Mutating a nanobody against Amycolatopsis ClpS

The target is an Amycolatopsis protein containing the core domain of the adaptor ClpS. The site combines a helix, a neighbouring beta strand and nearby loops. The binder is a nanobody of 122 residues. All structures and binding outcomes here come from prediction, and none has been measured.

Target sequence: MEAERHWAVVVHNDDANTHAGVAYVVGRVFGLPVDRGFEFADDVHESGSSVLTWCSTQDTAEDLVARLQVHGLHATVGIPS

Starting nanobody: QVQLQESGGGLVQAGGSLRLSCAAAGRTSSIKRIGWFRQAPGKEREFVGTMSWRSGRTYYADSVKGRFIISRDNAKNTVYLQMNSLKPEDTAVYYCAASDAYLDPEESFRYWGQGTQVTVSS

Co-folded model of the target and the binder:
């Protein structure tokens, strides 16, 4: 049995958002502590993208992606390769 | 995927110390956070503490704050739980868990070890 598939909420680096802007949005939308928000923002910038969270259903992941997109972040639903 | 293996459990007298280890293997570059949890007989699993993989920032449950210390070695693949001033109520199976995401609702720690028994005698 291979690894179980889960639905990822992935945030992608872009030229429009600063590290602080990304951290602020994830803090406001999801309640991350400030330091963890900056760690996430650094990872997105350094890696090009990073997983914010995993969801058990595609619908939940799409809802979270939409909330991120309303705040101006580039986000998608991903499946681990 | 990430595999976790705890070690270092045992029997210790109240007031004593014990250090648990959690060895991580597999896709360890994907780890964002490590957590320690424990479960005493007949009770629900309870949060002990967590460490951010990148920054090393830690957070502890009130019941262990000041007595337990989470640390990581320079190789970045082994995490420790130093338990000091142990009390009989610390008796439990201790689990390490890992998350490959930054937002961790209670059910989203995806990777778990099999646990190691810690028994504190009075």
């Amino acid at each position: 049995m291979e690894a179980e598939r889960h639905w990822a909420v992935v945030v992608h680096n872009d030229d429009a958002n600063t590290h602080a802007g990304v951290a602020y949005v994830v803090g406001r939308v999801f309640g991350l502590p400030v330091d963890r928000g900056f760690e996430f923002a650094d990872d997105v910038h350094e890696s090009g993208s990073s997983v914010l969270t995993w969801c058990s259903t595609q619908d939940t992941a799409e809802d979270l992606v939409a909330r991120l997109q309303v705040h101006g972040l580039h986000a998608t639903v991903g499946i681990p390769s | 995927q990430v595999q976790l293996q705890e070690s270092g459990g045992g029997l210790v007298q109240a007031g004593g110390s014990l250090r648990l280890s959690c060895a991580a293997a597999g896709r360890t570059s994907s780890i964002k956070r490590i957590g320690w949890f424990r479960q005493a007989p007949g009770k629900e699993r309870e949060f002990v503490g967590t460490m951010s993989w990148r920054s090393g920032r830690t957070y502890y449950a009130d019941s262990v704050k000041g007595r337990f210390i989470i640390s990581r070695d320079n190789a970045k693949n082994t995490v420790y739980l130093q338990m000091n001033s142990l009390k009989p109520e610390d008796t439990a199976v201790y689990y390490c868990a890992a998350s490959d995401a930054y937002l961790d609702p209670e059910e989203s720690f995806r990777y778990w070890g099999q646990g190691t028994q810690v028994t504190v005698s009075s």

Residues are numbered sequentially along each chain, without an antibody numbering scheme. The target helix carries D35, R36, E39, F40, D42 and D43, and the strand runs from S50 to C55. Every mutation is in the nanobody. Each candidate is made from, and compared with, the best design so far, called the incumbent.

1. The first candidate combines R54P in CDR2 with L103P in CDR3. R54 forms a salt bridge with target E46, while L103 rests against target F30, L32 and T53 and makes a backbone hydrogen bond with the L52 backbone. The predicted grip on the target loosens, and the starting design stays. The model cannot place this variant reliably. Proline lacks an amide hydrogen and could disrupt the pairing with L52, but the lost salt bridge may also matter.

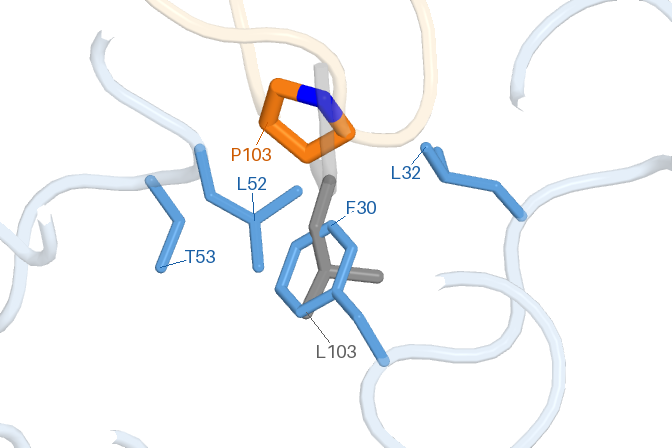
L103P beside target F30, L32, L52 and T53, with the old side chain gray, the new one orange and target residues blue. Dashes in these pictures mark polar contacts in a single prediction; the description keeps to bonds found in a majority of the models.

2. D100Y changes a CDR3 aspartate that lies against target W54 and hydrogen-bonds to it. Given D100Y, the model would expect diminished binding, so the mutation is dropped. No dependable complex emerges. A short hydrogen-bond acceptor may suit the space beside this tryptophan better than a bulky ring does.

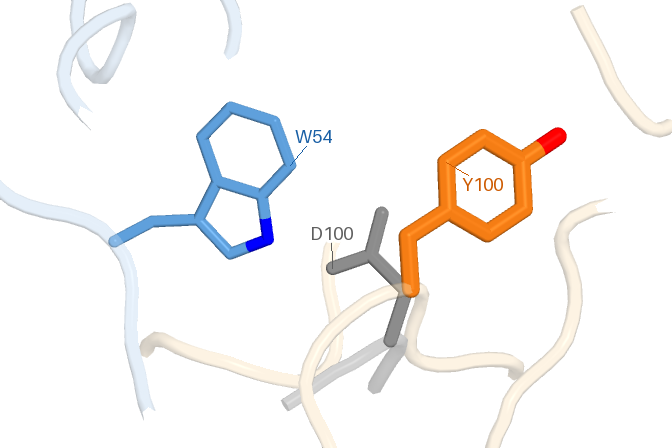
D100Y beside target W54.

3. Y102R replaces a CDR3 tyrosine that contacts target E39, F40 and D43, hydrogen-bonds to D43 and pairs its backbone with L52. In this model, Y102R appears to leave the nanobody worse at binding, and the incumbent stands. The variant has no trustworthy placement. Arginine could complement the nearby acids, but it probably cannot replace a ring lying against F40.

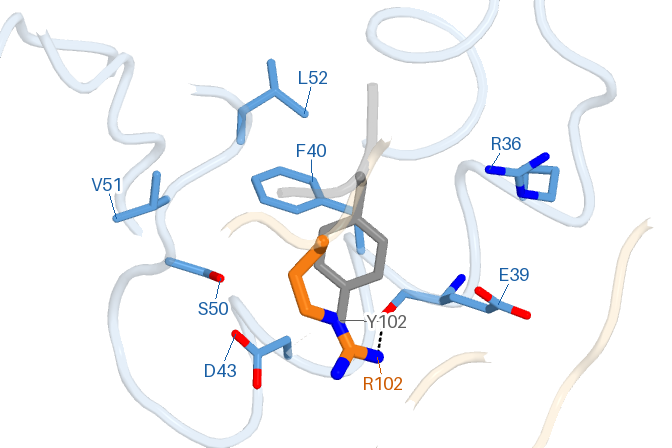
Y102R among target R36, E39, F40, D43 and L52.

4. This candidate joins Y102R with L103F and R110F. Y102 and L103 contact the helix and strand as before, and R110 hydrogen-bonds to target H6. Should these mutations be adopted, the target is predicted to be held more weakly, so none is kept. The binding mode is uncertain. Since Y102R is already unfavorable alone, little can be learned about either phenylalanine.

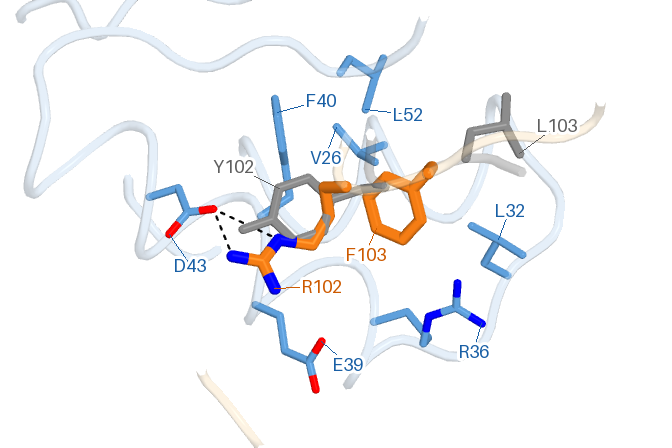
Y102R and L103F with target L32, E39, F40, D43 and L52.

5. Next come R33E, D100N and R110Y. R33, in CDR1, sits near the like charge of target R36, while D100 and R110 hydrogen-bond to target W54 and H6. Against the incumbent, this variant loses on predicted affinity and is set aside. It does not dock convincingly. Glutamate should relieve the repulsion with R36, but any benefit may be outweighed by the two CDR3 changes, and the effects cannot be separated.

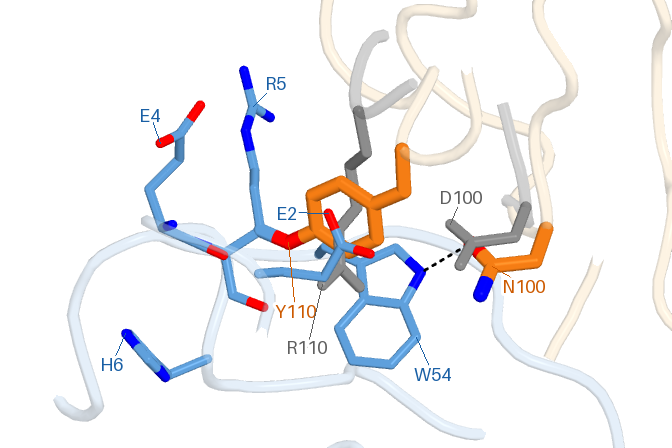
R110Y and D100N with target E4, R5, H6 and W54.

6. A101R, Y102I and P105R all fall in CDR3. A101 touches target T53, Y102 contacts both helix and strand, and P105 has no persistent partner. The computed outcome is a loss of binding, leaving the starting design in place. Without a credible complex, the cause is open. Crowding at 101, loss of the ring at 102 and a floppier loop without proline are all plausible.

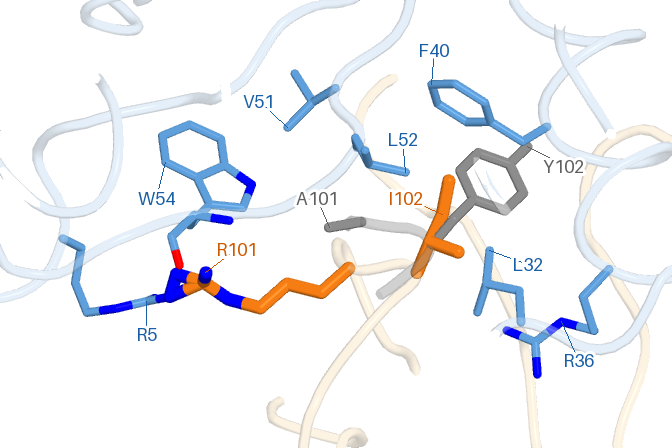
Y102I and A101R with target R36, F40, V51, L52 and W54.

7. S55R changes a CDR2 serine that hydrogen-bonds to target E39. The modelled grip of the S55R variant tightens, and it becomes the incumbent. R55 lies along target F38 and E39 and forms a salt bridge with D42. Nanobody R54 also gains contact with E39 and D42, and Y102 with R36. Arginine probably suits this acidic stretch because its long chain covers the helix surface while its charged tip reaches a carboxylate.

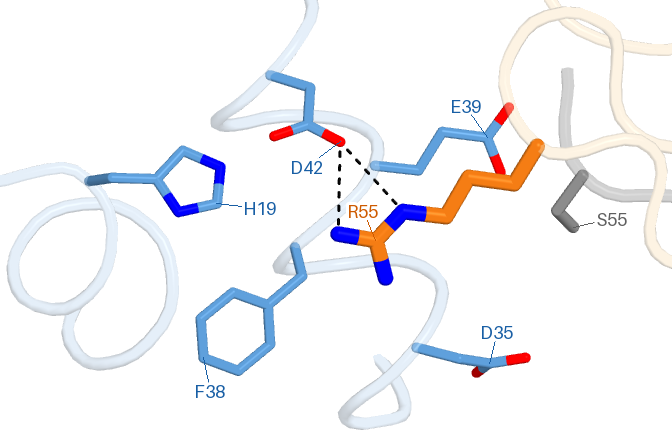
S55R beside target F38, E39 and D42.

8. Y102W is made on the S55R background. Here the tyrosine contacts target R36, E39, F40 and D43, with hydrogen bonds to R36, D43 and the L52 backbone. Given Y102W, the model would expect greatly diminished binding, and the incumbent is unchanged. No reliable pose is found. The larger ring may be hard to accommodate with the surrounding nanobody residues as they stand.

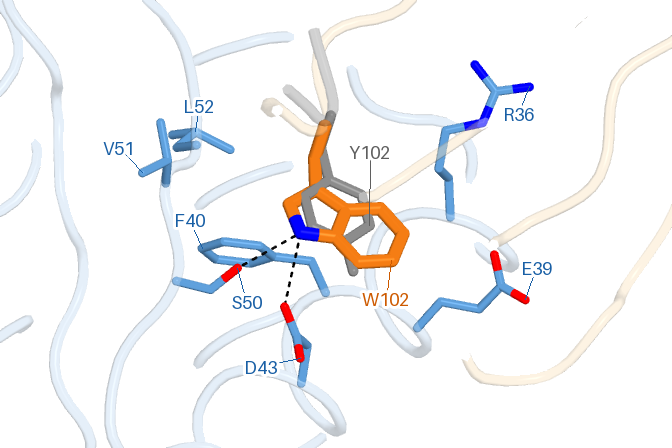
Y102W among target R36, E39, F40, D43 and L52.

9. This candidate pairs R57S with Y102W. R57, in CDR2, leans on target D35 and forms a salt bridge with it, and Y102 has the contacts just described. In this model, the pair appears to leave the nanobody far worse at binding, so it is discarded. The placement is again unresolved. Shortening residue 57 gives up a salt bridge and is evidently not enough to accommodate the tryptophan.

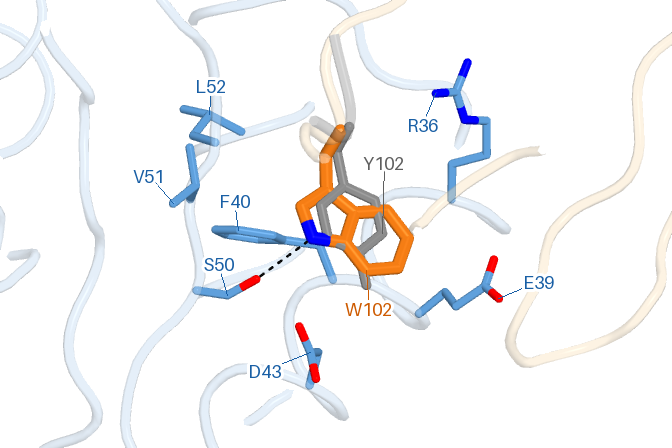
Y102W with target R36, F40, D43, S50 and L52.

10. R33L is now combined with R57S and Y102W. In the incumbent, R33 is close to target R36, R57 pairs with D35, and Y102 spans helix and strand. Should all three be adopted, the target is predicted to be held much more tightly, and this candidate takes over. The pose shifts. L33 nestles against target R36, and S57 hydrogen-bonds to R36 and E39. W102 contacts E39, F40 and D43, hydrogen-bonds to D43 and S50, and pairs its backbone with V51 and L52. Nanobody T50 and S52 also engage R36, and Y59 meets P33, while R27, K32 and R54 lose contacts.

Only R33L separates this candidate from the previous one, so it makes the difference on this background. Leucine probably removes a repulsion and offers a nonpolar surface to the stem of R36, allowing a pose in which tryptophan fits. R33L is not tested without the other two.

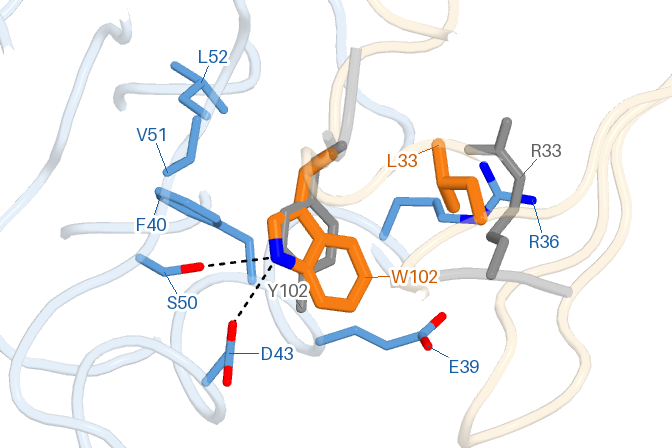
Y102W and R33L with target R36, E39, F40, D43, S50 and L52.

11. S57G and Y59K both alter CDR2. S57 hydrogen-bonds to target R36 and E39, while Y59 covers P33, D35 and R36 and hydrogen-bonds to D35. Against the incumbent, the variant wins on predicted affinity, and both mutations are carried forward. G57 retains only a backbone hydrogen bond to R36, and K59 only the contact with P33. W102 now rests on target L52, and S108 hydrogen-bonds to the W54 backbone. The K32 salt bridge and W102 hydrogen bond to D43 disappear, as does the S52 contact with R36. The local contacts do not explain the gain. CDR3 may sit better on the strand, but neither mutation can be credited alone.

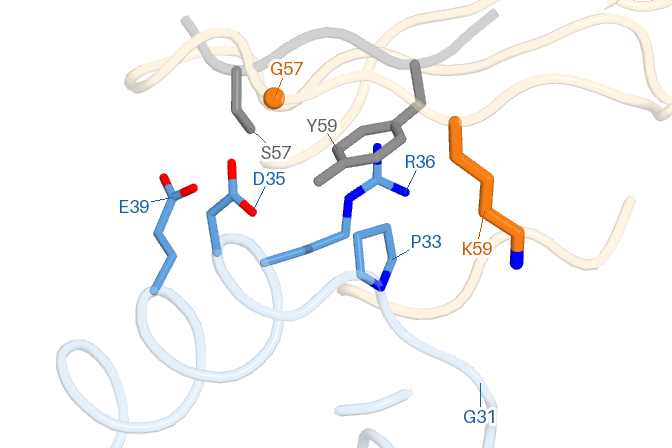
Y59K and S57G with target P33, D35, R36 and E39.

12. D100N, W102G and S108G change CDR3. D100 hydrogen-bonds to target W54, and S108 to T53 and the W54 backbone. W102 contacts R36, E39, F40, D43 and L52 and hydrogen-bonds to the strand. The computed outcome is a large loss of binding, and the incumbent remains. The model settles on no clear complex. Removing the large ring is a likely cause, although the other two mutations could also weaken the hold on the strand.

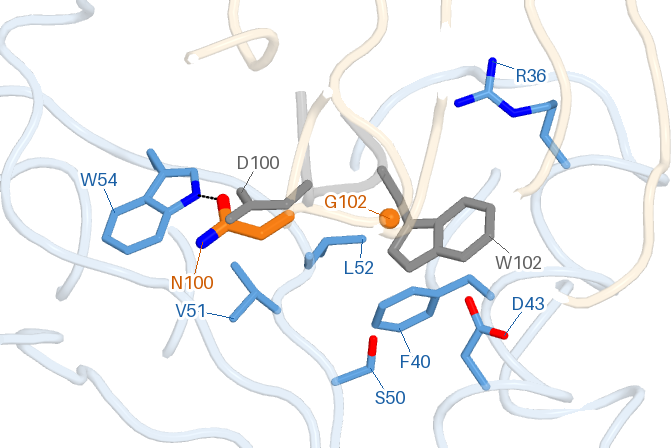
W102G and D100N with target R36, F40, D43, L52 and W54.

13. R54H replaces an arginine that by now only grazes target E39. The predicted grip neither tightens nor loosens appreciably, so R54 is retained. Histidine makes similarly slight contact with E39. In this pose the position seems too peripheral for the swap to matter.

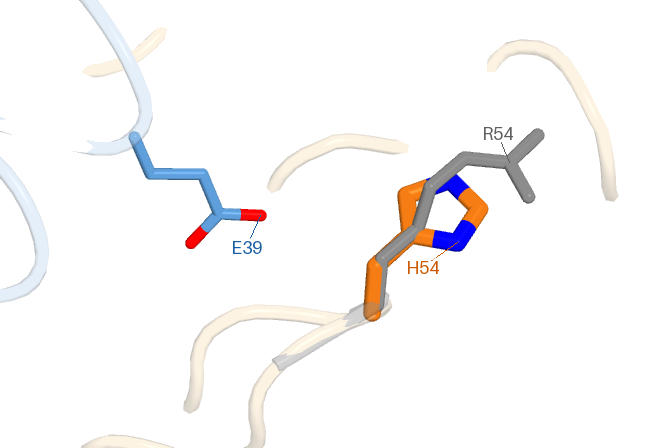
R54H beside target E39.

14. T58F and K59W place two aromatic residues in CDR2. T58 only brushes target R36, and K59 lies against P33. Given this pair, the model would expect sharply diminished binding, and neither is kept. F58 finds no lasting partner, and W59 gives up P33 for a faint contact with R36. G57 loses its backbone hydrogen bond to R36, though W102 gains one. The added bulk may displace this part of CDR2, with either ring possibly responsible.

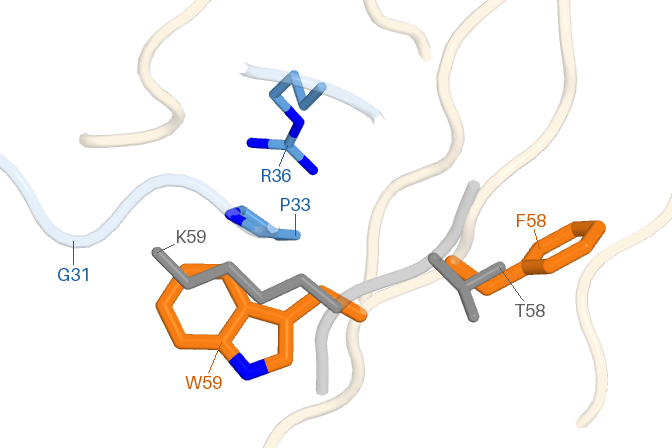
K59W and T58F with target G31, P33 and R36.

15. E107L changes a CDR3 glutamate that sits against target C55. In this model, E107L appears to leave the nanobody much worse at binding, so glutamate stays. The variant cannot be positioned with confidence. The C55 contact alone does not explain so large an effect, and glutamate may help through its charge or by supporting the loop's shape.

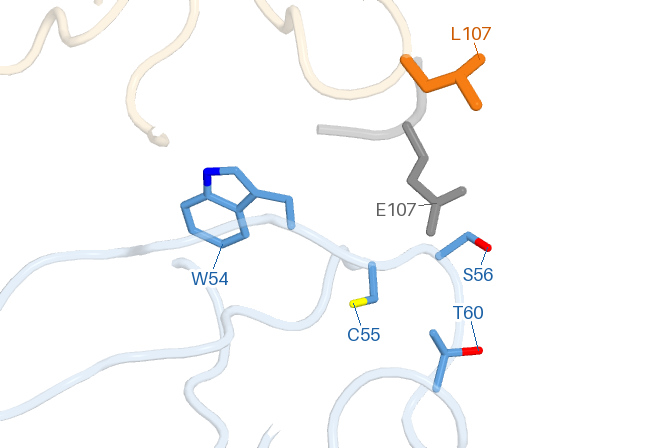
E107L near target W54, C55, S56 and T60.

16. L103I alters the leucine that contacts target F30, L32, L52 and T53 and pairs its backbone with L52. Should L103I be adopted, the target is predicted to be held far more weakly, and the incumbent is kept. Isoleucine preserves all those contacts, and the only one lost is between nanobody K59 and target P33. That hardly accounts for the drop. Branching next to the backbone may subtly worsen the fit.

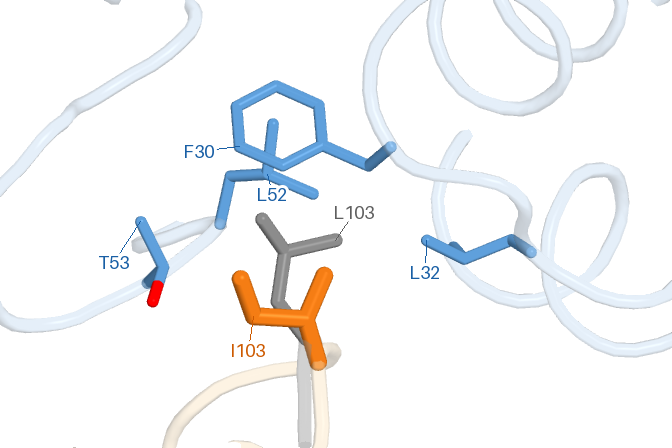
L103I among target F30, L32, L52 and T53.

The best design overall is candidate 11, which differs from the start by R33L, S55R, R57G, Y59K and Y102W. Its modelled interface is confident, and it is predicted to bind far better than the starting nanobody.

Final nanobody: QVQLQESGGGLVQAGGSLRLSCAAAGRTSSIKLIGWFRQAPGKEREFVGTMSWRRGGTKYADSVKGRFIISRDNAKNTVYLQMNSLKPEDTAVYYCAASDAWLDPEESFRYWGQGTQVTVSS

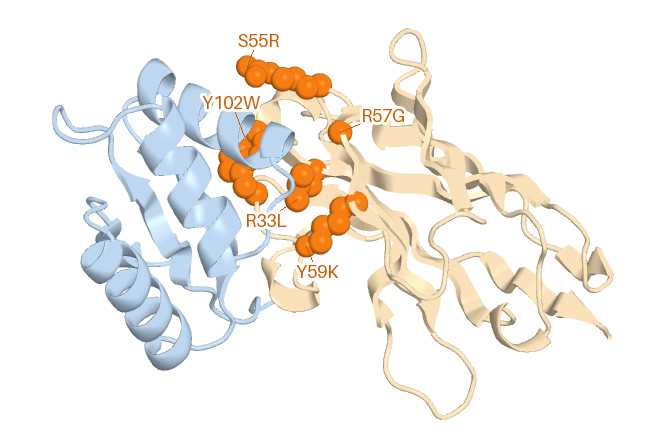
The final complex, with the target pale blue, the nanobody pale orange and side chains that differ from the start as orange spheres.

For this target, the predictions favor a CDR3 that pairs its backbone with the strand at L52. Nanobody position 102 needs an aromatic ring against target F40 and its helix neighbours, and 103 needs leucine against F30, L32 and L52. Tryptophan at 102 is favored only in designs that also have L33 and a small residue at 57. Along the strand, the best design keeps A101 against V51 and T53, D100 and S108 hydrogen-bonded to W54, R110 lying on W54, and E107 beside C55.

On the helix, the predictions favor arginine at 55 to reach target D42, and a nonpolar residue at 33 beside target R36. That arginine also takes hydrogen bonds from nanobody T50 and the G57 backbone, and a salt bridge from D104. Nanobody S52 hydrogen-bonds to E39, K59 covers P33, and position 54 accepts histidine. The changes to avoid are tyrosine at 100, arginine at 102, isoleucine at 103, leucine at 107, paired bulky rings at 58 and 59, and tryptophan at 102 while R33 remains.